Mutational analysis of a minibinder against a bacterial beta flower protein

The target was a bacterial 4-fold beta flower domain-containing protein, of which the sequence used may represent a single domain. The site lay mostly on loops rich in tyrosine, with a few polar and basic side chains among them and a small contribution from a helix.

The target sequence was: MSETTLYDRKGRPVAYVVEDGAIHLWTGQAVCYIESDRLYGWNGRHLGWFKDGVLYDGRGLRVGFTRAKCPSATYAEPAKYAKYARYAKYARYAAHAQRPLSTSSSDQDLKDFLQSGKS

The starting design was a minibinder of 72 residues: SKKFLEKLKKQLLNILEEYRKMFEKVKGGKEYLKTVDSMIEKIKKAKSVKEAEYWADKIDDLALTLVDLMGQ

The two are predicted to dock like this:
């Protein structure tokens, strides 16, 4: 079982998903996690969805991609450093109602979007 | 926690040392060496987890800068 890189729409490797669904930046910080196709911040907020290798923001717009789904050629990943989190995951807030998932791109930057999940 | 802070600072300094080597080698990278060295000094002086996390965010920005330079 391997870790899965998340790329922005320009093909830049921003973060990676580990086996239990946690999402880490390259410096090791946990920022988000995936549970049952839903994307939550480490702060417990429901941020969006992850389906079929595509990350969607709260409006249902495409904000991030696995390599296979990325609309641009992907760059080589940087090294991974020891994983850390300052705090344990907060209790989850209720998920927002499922929005229609669009083929349209979000105007949000993937790094900023994931970092909004920091505790 | 002071133990958490010490471990985080050690990790961030290690990452910057590795990134410094990469900036030295990549086309256009030498312009970032002063920035890296300044960040190293700031991290050494950081006294709170909040300060160290600020620098971790800046290191994540440097990671993307390296990606951009290496993809030229």
């Amino acid at each position: 079982m391997s870790e899965t890189t998340l790329y922005d729409r320009k093909g830049r490797p921003v973060a990676y998903v580990v086996e239990d669904g946690a999402i880490h930046l390259w410096t090791g910080q946990a920022v988000c996690y995936i549970e049952s196709d839903r994307l939550y911040g480490w702060n417990g907020r429901h941020l969006g969805w992850f389906k079929d290798g595509v990350l969607y923001d709260g409006r249902g717009l495409r904000v991030g991609f696995t390599r296979a789904k990325c609309p641009s050629a992907t760059y080589a990943e940087p090294a991974k450093y020891a994983k850390y989190a300052r705090y344990a995951k907060y209790a989850r807030y209720a998920a927002h109602a499922q929005r229609p998932l669009s083929t349209s791109s979000s105007d949000q930057d993937l790094k900023d979007f994931l970092q909004s999940g920091k505790s | 926690s002071k133990k958490f802070l010490e471990k985080l600072k050690k990790q961030l300094l290690n990452i910057l040392e590795e990134y410094r080597k990469m900036f030295e080698k990549v086309k256009g990278g030498k312009e970032y060496l002063k920035t890296v060295d300044s960040m190293i000094e700031k991290i050494k002086k950081a006294k709170s987890v909040k300060e160290a996390e600020y620098w971790a965010d800046k290191i994540d920005d440097l990671a993307l800068t390296l990606v951009d330079l290496m993809g030229q």

All structures and outcomes described here were computed rather than measured, with each mutant ranked by an assessment of its predicted interface.

The binder initially met the target through helices 1 and 3. On helix 1, F4, L8, Q11 and I15 lay along the target loop from Y81 to R86, with Q11 and I15 also reaching target T27. On helix 3, I59 and D60 converged on the same threonine, while D57, D61 and D68 formed salt bridges to target K111 or R12. Each mutant was made from, and compared with, the best design so far, termed the incumbent.

The first mutant, E18V/L64D, ranked far worse than the starting design. Binder E18, on helix 1, had only grazed target Y81, whereas L64, on helix 3, had rested against target R12. The mutant could not be placed reliably on the target, so its contacts were unknown. An aspartate near an arginine might have seemed attractive, but it offered much less nonpolar surface than leucine. That loss was a possible cause, although the two mutations were not separated.

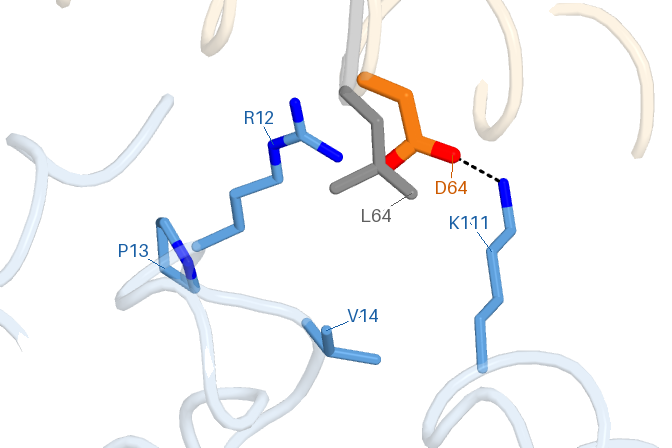
Binder mutation L64D, with the old side chain in gray, the new one in orange, and target R12, P13, V14 and K111 in blue. Each close-up shows one of several predicted models, with close polar atoms joined by dashes; the text goes by what most predictions agree on, which may be fewer bonds.

G71L, near the end of helix 3, also ranked far worse. The glycine had made marginal contact with target Y75, and the leucine packed against that ring. Elsewhere, binder L12 gained contact with target T27, and binder F4 lost contact with target A85. These changes did not readily explain the size of the decline.

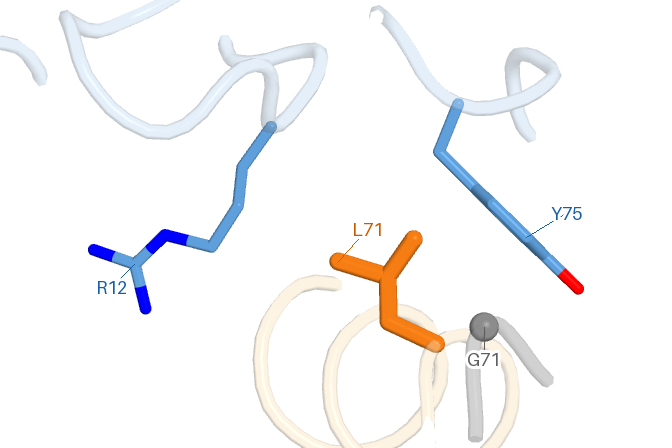
Binder mutation G71L beside target R12 and Y75.

Combining Y19M on helix 1 with E53W on helix 3 gave a far worse rank. Binder Y19 had lain at the fringe of target W26 and Y81, and binder E53 at the fringe of target Q29 and R86. No dependable complex was predicted afterwards. The loss of an aromatic ring or the exchange of an acid for a bulky indole could have been responsible, but such light contacts gave little basis for choosing.

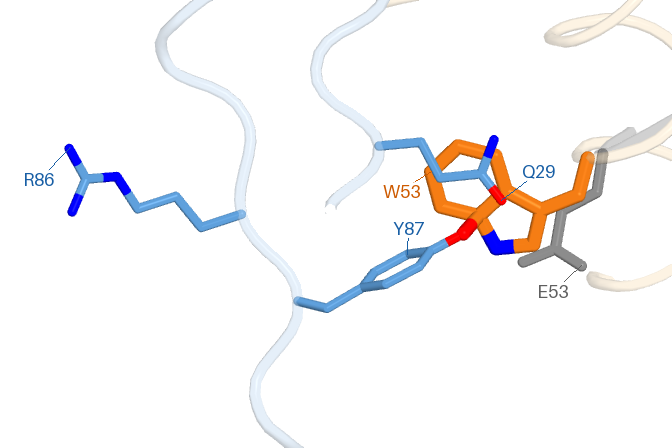
Binder mutation E53W with target Q29, R86 and Y87.

The I15L/V67T mutant ranked far worse as well. On helix 1, I15 had packed against target T27 and Y81, and on helix 3, V67 had packed against target P13 and Y75. Both mutations roughly preserved size, yet the binding mode became uncertain. Leucine moved a branch point and threonine put a hydroxyl in place of a methyl group, either of which might have spoiled a close nonpolar fit.

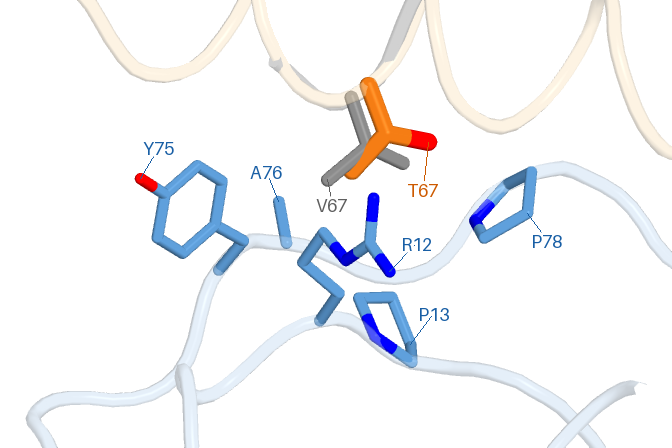
Binder mutation V67T, overlaid on the incumbent's pose, among target R12, P13, Y75, A76 and P78.

Q11R/V49Y likewise ranked far worse. Binder Q11 had hydrogen bonded to the backbone of target T27 and A82, and V49, on helix 3, had leaned on target R86. With both side chains enlarged, the prediction gave no trustworthy arrangement. A long, charged arginine may have fitted poorly so close to the target backbone, though the tyrosine could equally have contributed.

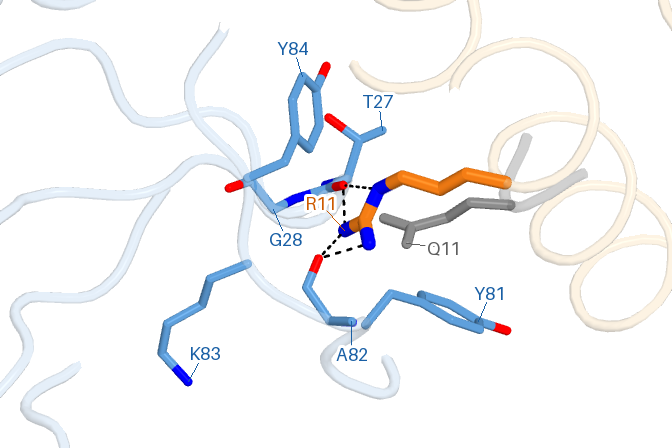
Binder mutation Q11R near target T27, G28, Y81, A82, K83 and Y84.

Q11H ranked better and became the incumbent. The histidine kept the hydrogen bond to the backbone of target T27 and gave up that to A82, while extending its packing from A82 to target Y81 and Y84. Binder Y19 also settled against target Y81, although binder D60 lost its bond to the T27 backbone. The imidazole probably suited this position because it combined a hydrogen bonding group with a flat surface for the neighboring tyrosines.

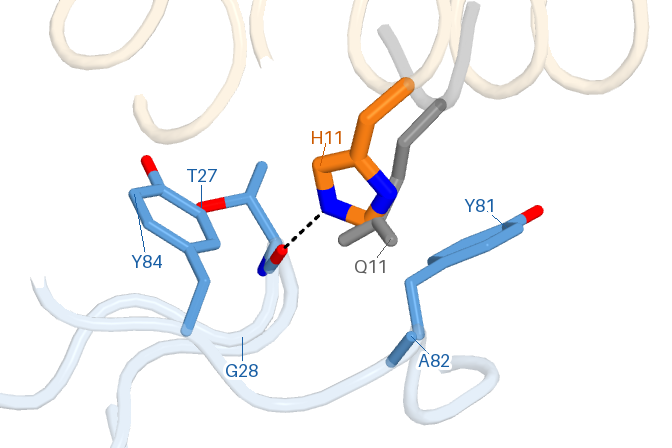
Binder mutation Q11H with target T27, G28, Y81, A82 and Y84.

E17R left the rank essentially unchanged and was not retained. Neither side chain at this helix 1 position made a persistent contact with the target, which presumably explained why even a charge reversal was tolerated.

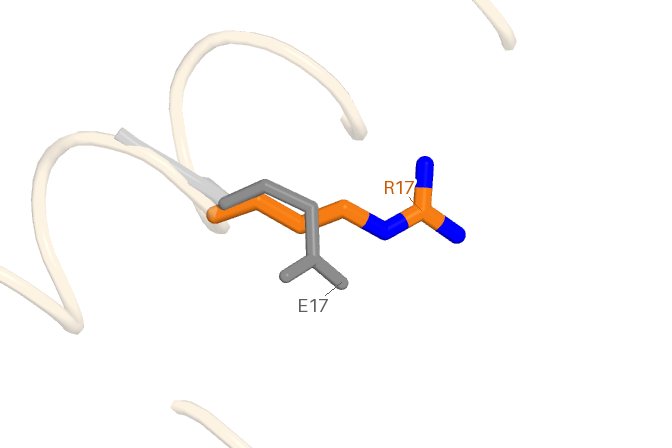
Binder mutation E17R, with no target residue close enough to be drawn.

With L8T, on the same helix, the design ranked far worse. The leucine had packed against target Y84, whereas the threonine found no stable partner. Binder F4 also lost target A85, and the return of the bond from binder D60 to the target T27 backbone did not compensate. The shorter, more polar side chain was apparently unable to cover the tyrosine ring.

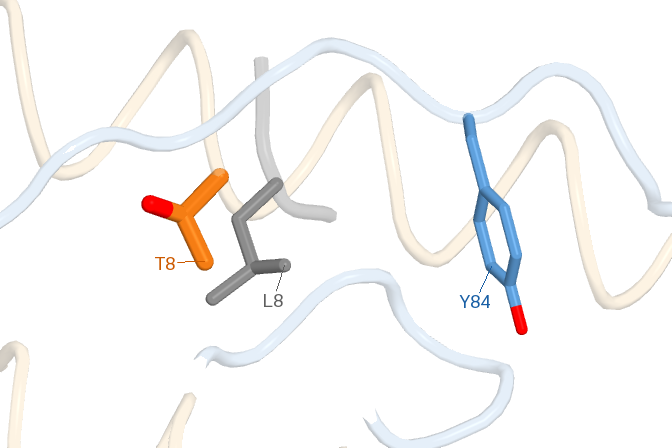
Binder mutation L8T beside target Y84.

F4A/I15M, which altered two positions on helix 1, ranked far worse. In the incumbent, F4 had lain against target A85 and R86, and I15 against target T27 and Y81. The mutant had no well-defined position on the target. Removing the phenyl ring and exchanging a branched side chain for a flexible one may both have loosened the packing, but their shares could not be assigned.

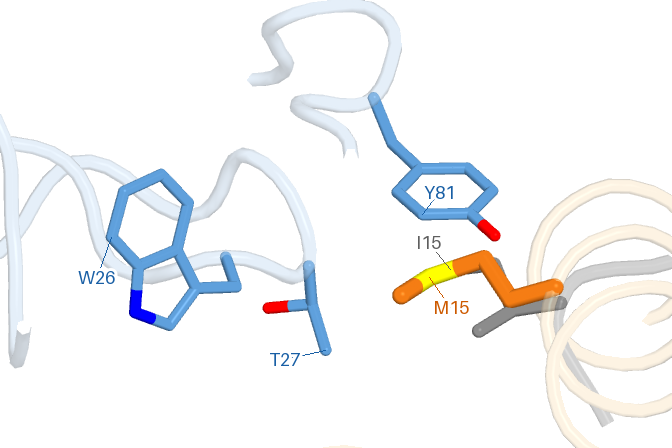
Binder mutation I15M with target W26, T27 and Y81.

E18Q ranked about level with the incumbent, which stayed in place. Binder E18 by then packed against target Y81, and the similarly shaped glutamine did the same. This contact therefore seemed not to depend on a negative charge.

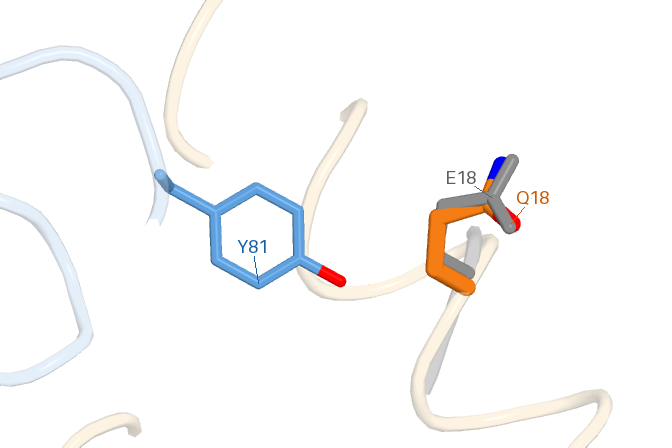
Binder mutation E18Q beside target Y81.

The single mutation I15W ranked far worse. The isoleucine's packing against target T27 and Y81 gave way to a complex too uncertain to interpret. The indole was probably too large for this space. Taken with the earlier leucine and methionine mutants, each confounded by a second mutation, the result was consistent with a preference for the compact shape of isoleucine.

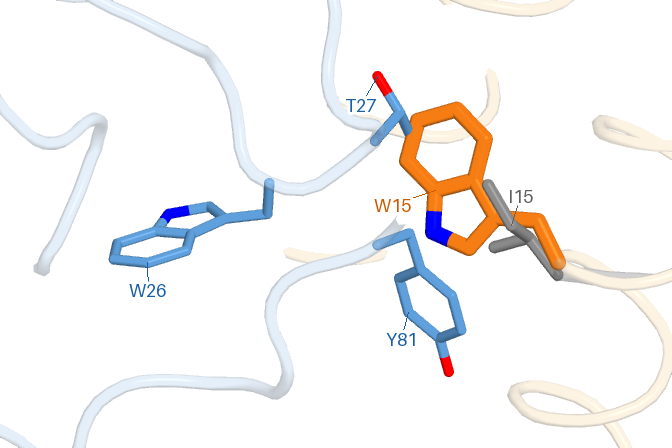
Binder mutation I15W, overlaid on the incumbent's pose, with target W26, T27 and Y81.

On helix 3, L64E produced a far worse rank. The leucine had only brushed target R12, P13, V14 and K111 in the incumbent, yet the glutamate mutant could not be positioned with confidence. Those slight contacts did not account for the effect. Since the mutant containing L64D had fared similarly, an acid here may have been costly to shield from water despite the basic residues nearby.

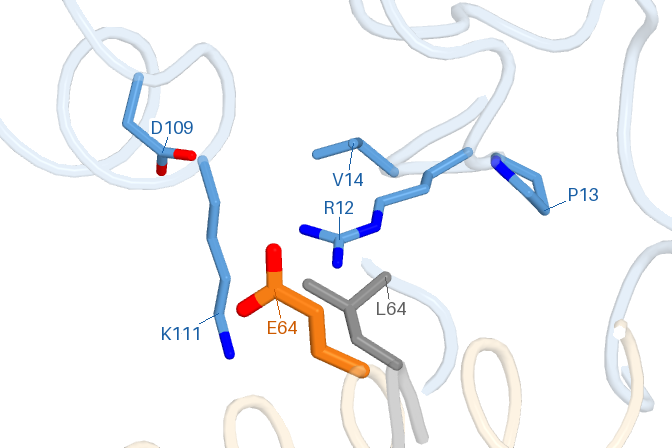
Binder mutation L64E among target R12, P13, V14, D109 and K111.

A56Y/D57Y, at adjacent positions on helix 3, ranked far worse. Binder A56 had sat just within reach of target T27 and Y84, while D57 had hydrogen bonded to target Q115 and, in this incumbent, formed a salt bridge with target K118. No reliable new contacts could be identified. Crowding at the former alanine, loss of the aspartate's polar interactions, or both were plausible causes.

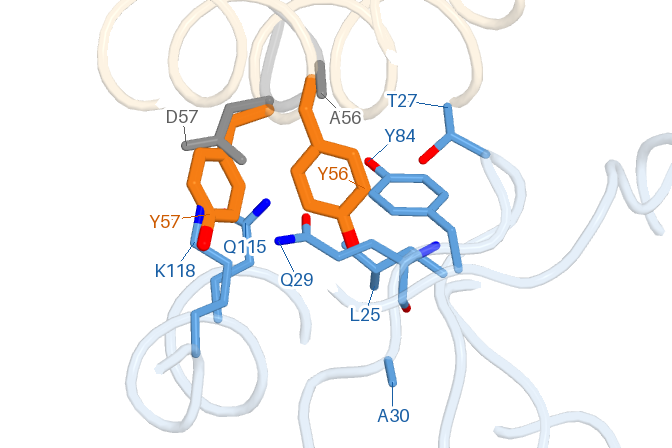
Binder mutations A56Y/D57Y, overlaid on the incumbent's pose, near target T27, Q29, Y84, Q115 and K118.

The S1D/D68E mutant ranked better, and both mutations were carried forward with Q11H. At the binder's N terminus, serine had grazed target R86, and aspartate made no lasting contact. On helix 3, E68 preserved the salt bridge that D68 had made with target R12 and added packing against target R12 and Y75, while binder D60 ceased to pack against target T27. The extra methylene of glutamate offered the more visible explanation, but neither mutation was tested alone.

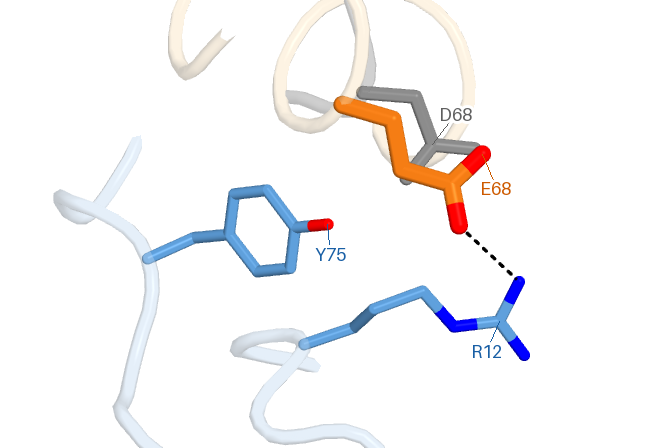
Binder mutation D68E with target R12 and Y75.

Y19H/D57N ranked worse than this new incumbent. Binder Y19 had packed against target Y81, which the smaller histidine scarcely reached. Binder N57 kept the hydrogen bond to target Q115 but exchanged the salt bridge with target K118 for hydrogen bonding to target K111, partly through its own backbone. Binder D60 also gained bonds to the backbone of target W26 and T27. The lost aromatic packing, the lost charge pair, or both appeared to outweigh these additions.

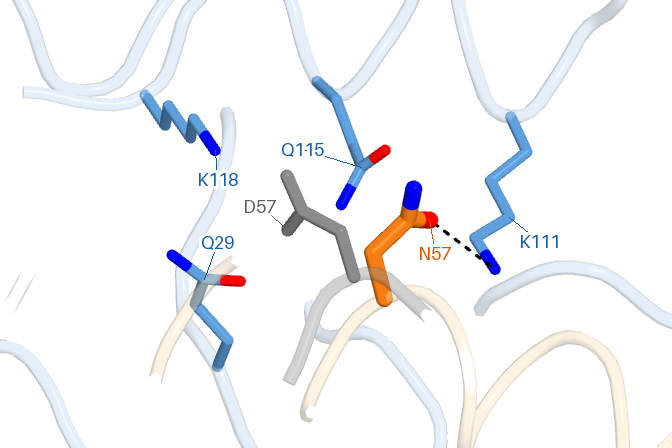
Binder mutation D57N with target Q29, K111, Q115 and K118.

D60E/A63T, on helix 3, ranked better and replaced the incumbent. Binder D60 had packed against target L25 and K111 and hydrogen bonded to the side chain of target T27. E60 kept that bond, packed against target L25 and T27, and also bonded to the backbone of target W26 and T27. Binder A63 had hardly reached target W26, whereas T63 packed against both W26 and target P78. The longer acid probably reached the loop backbone more easily, and the threonine may have filled a gap, although the gain could be credited only to the pair.

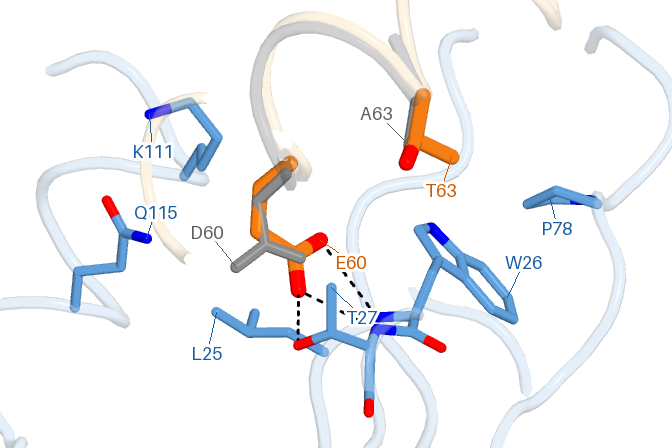
Binder mutations D60E/A63T among target L25, W26, T27, P78, K111 and Q115.

The best design overall was thus S1D/Q11H/D60E/A63T/D68E, which ranked far better than the starting design and had a confidently predicted interface.

Its sequence was: DKKFLEKLKKHLLNILEEYRKMFEKVKGGKEYLKTVDSMIEKIKKAKSVKEAEYWADKIEDLTLTLVELMGQ

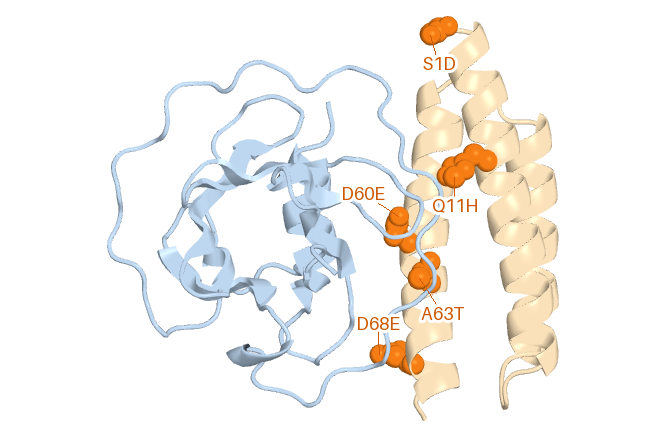
The whole final complex, with the target in pale blue, the binder in pale orange and the side chains that differ from the start as orange spheres.

Overall, the predictions favored a binder whose helices 1 and 3 met around target T27 and covered the surrounding tyrosines. On helix 1, this meant a histidine at position 11 that could both bond to the target backbone and pack, a leucine-sized hydrophobe at 8 against target Y84, and a compact isoleucine at 15. Aromatic residues at binder positions 4 and 19 extended this surface, though they were varied only in double mutants. Binder position 18 accepted either an acid or an amide, and position 17 accepted either charge.

On helix 3, the favored design had glutamate at 60 to reach the backbone of target W26 and T27, glutamate at 68 against target R12 and Y75, and aspartates at 57 and 61 paired with target K118 and K111. Binder V49, I59, T63, L64 and V67 supplied packing with small or medium side chains. Most of these assignments rested on paired mutations or on modelled contacts alone. The changes most clearly disfavored were a short polar residue at binder position 8, tryptophan at 15, an acid at 64 and leucine at 71, while double mutants also cautioned against large aromatics at 49, 53, 56 and 57.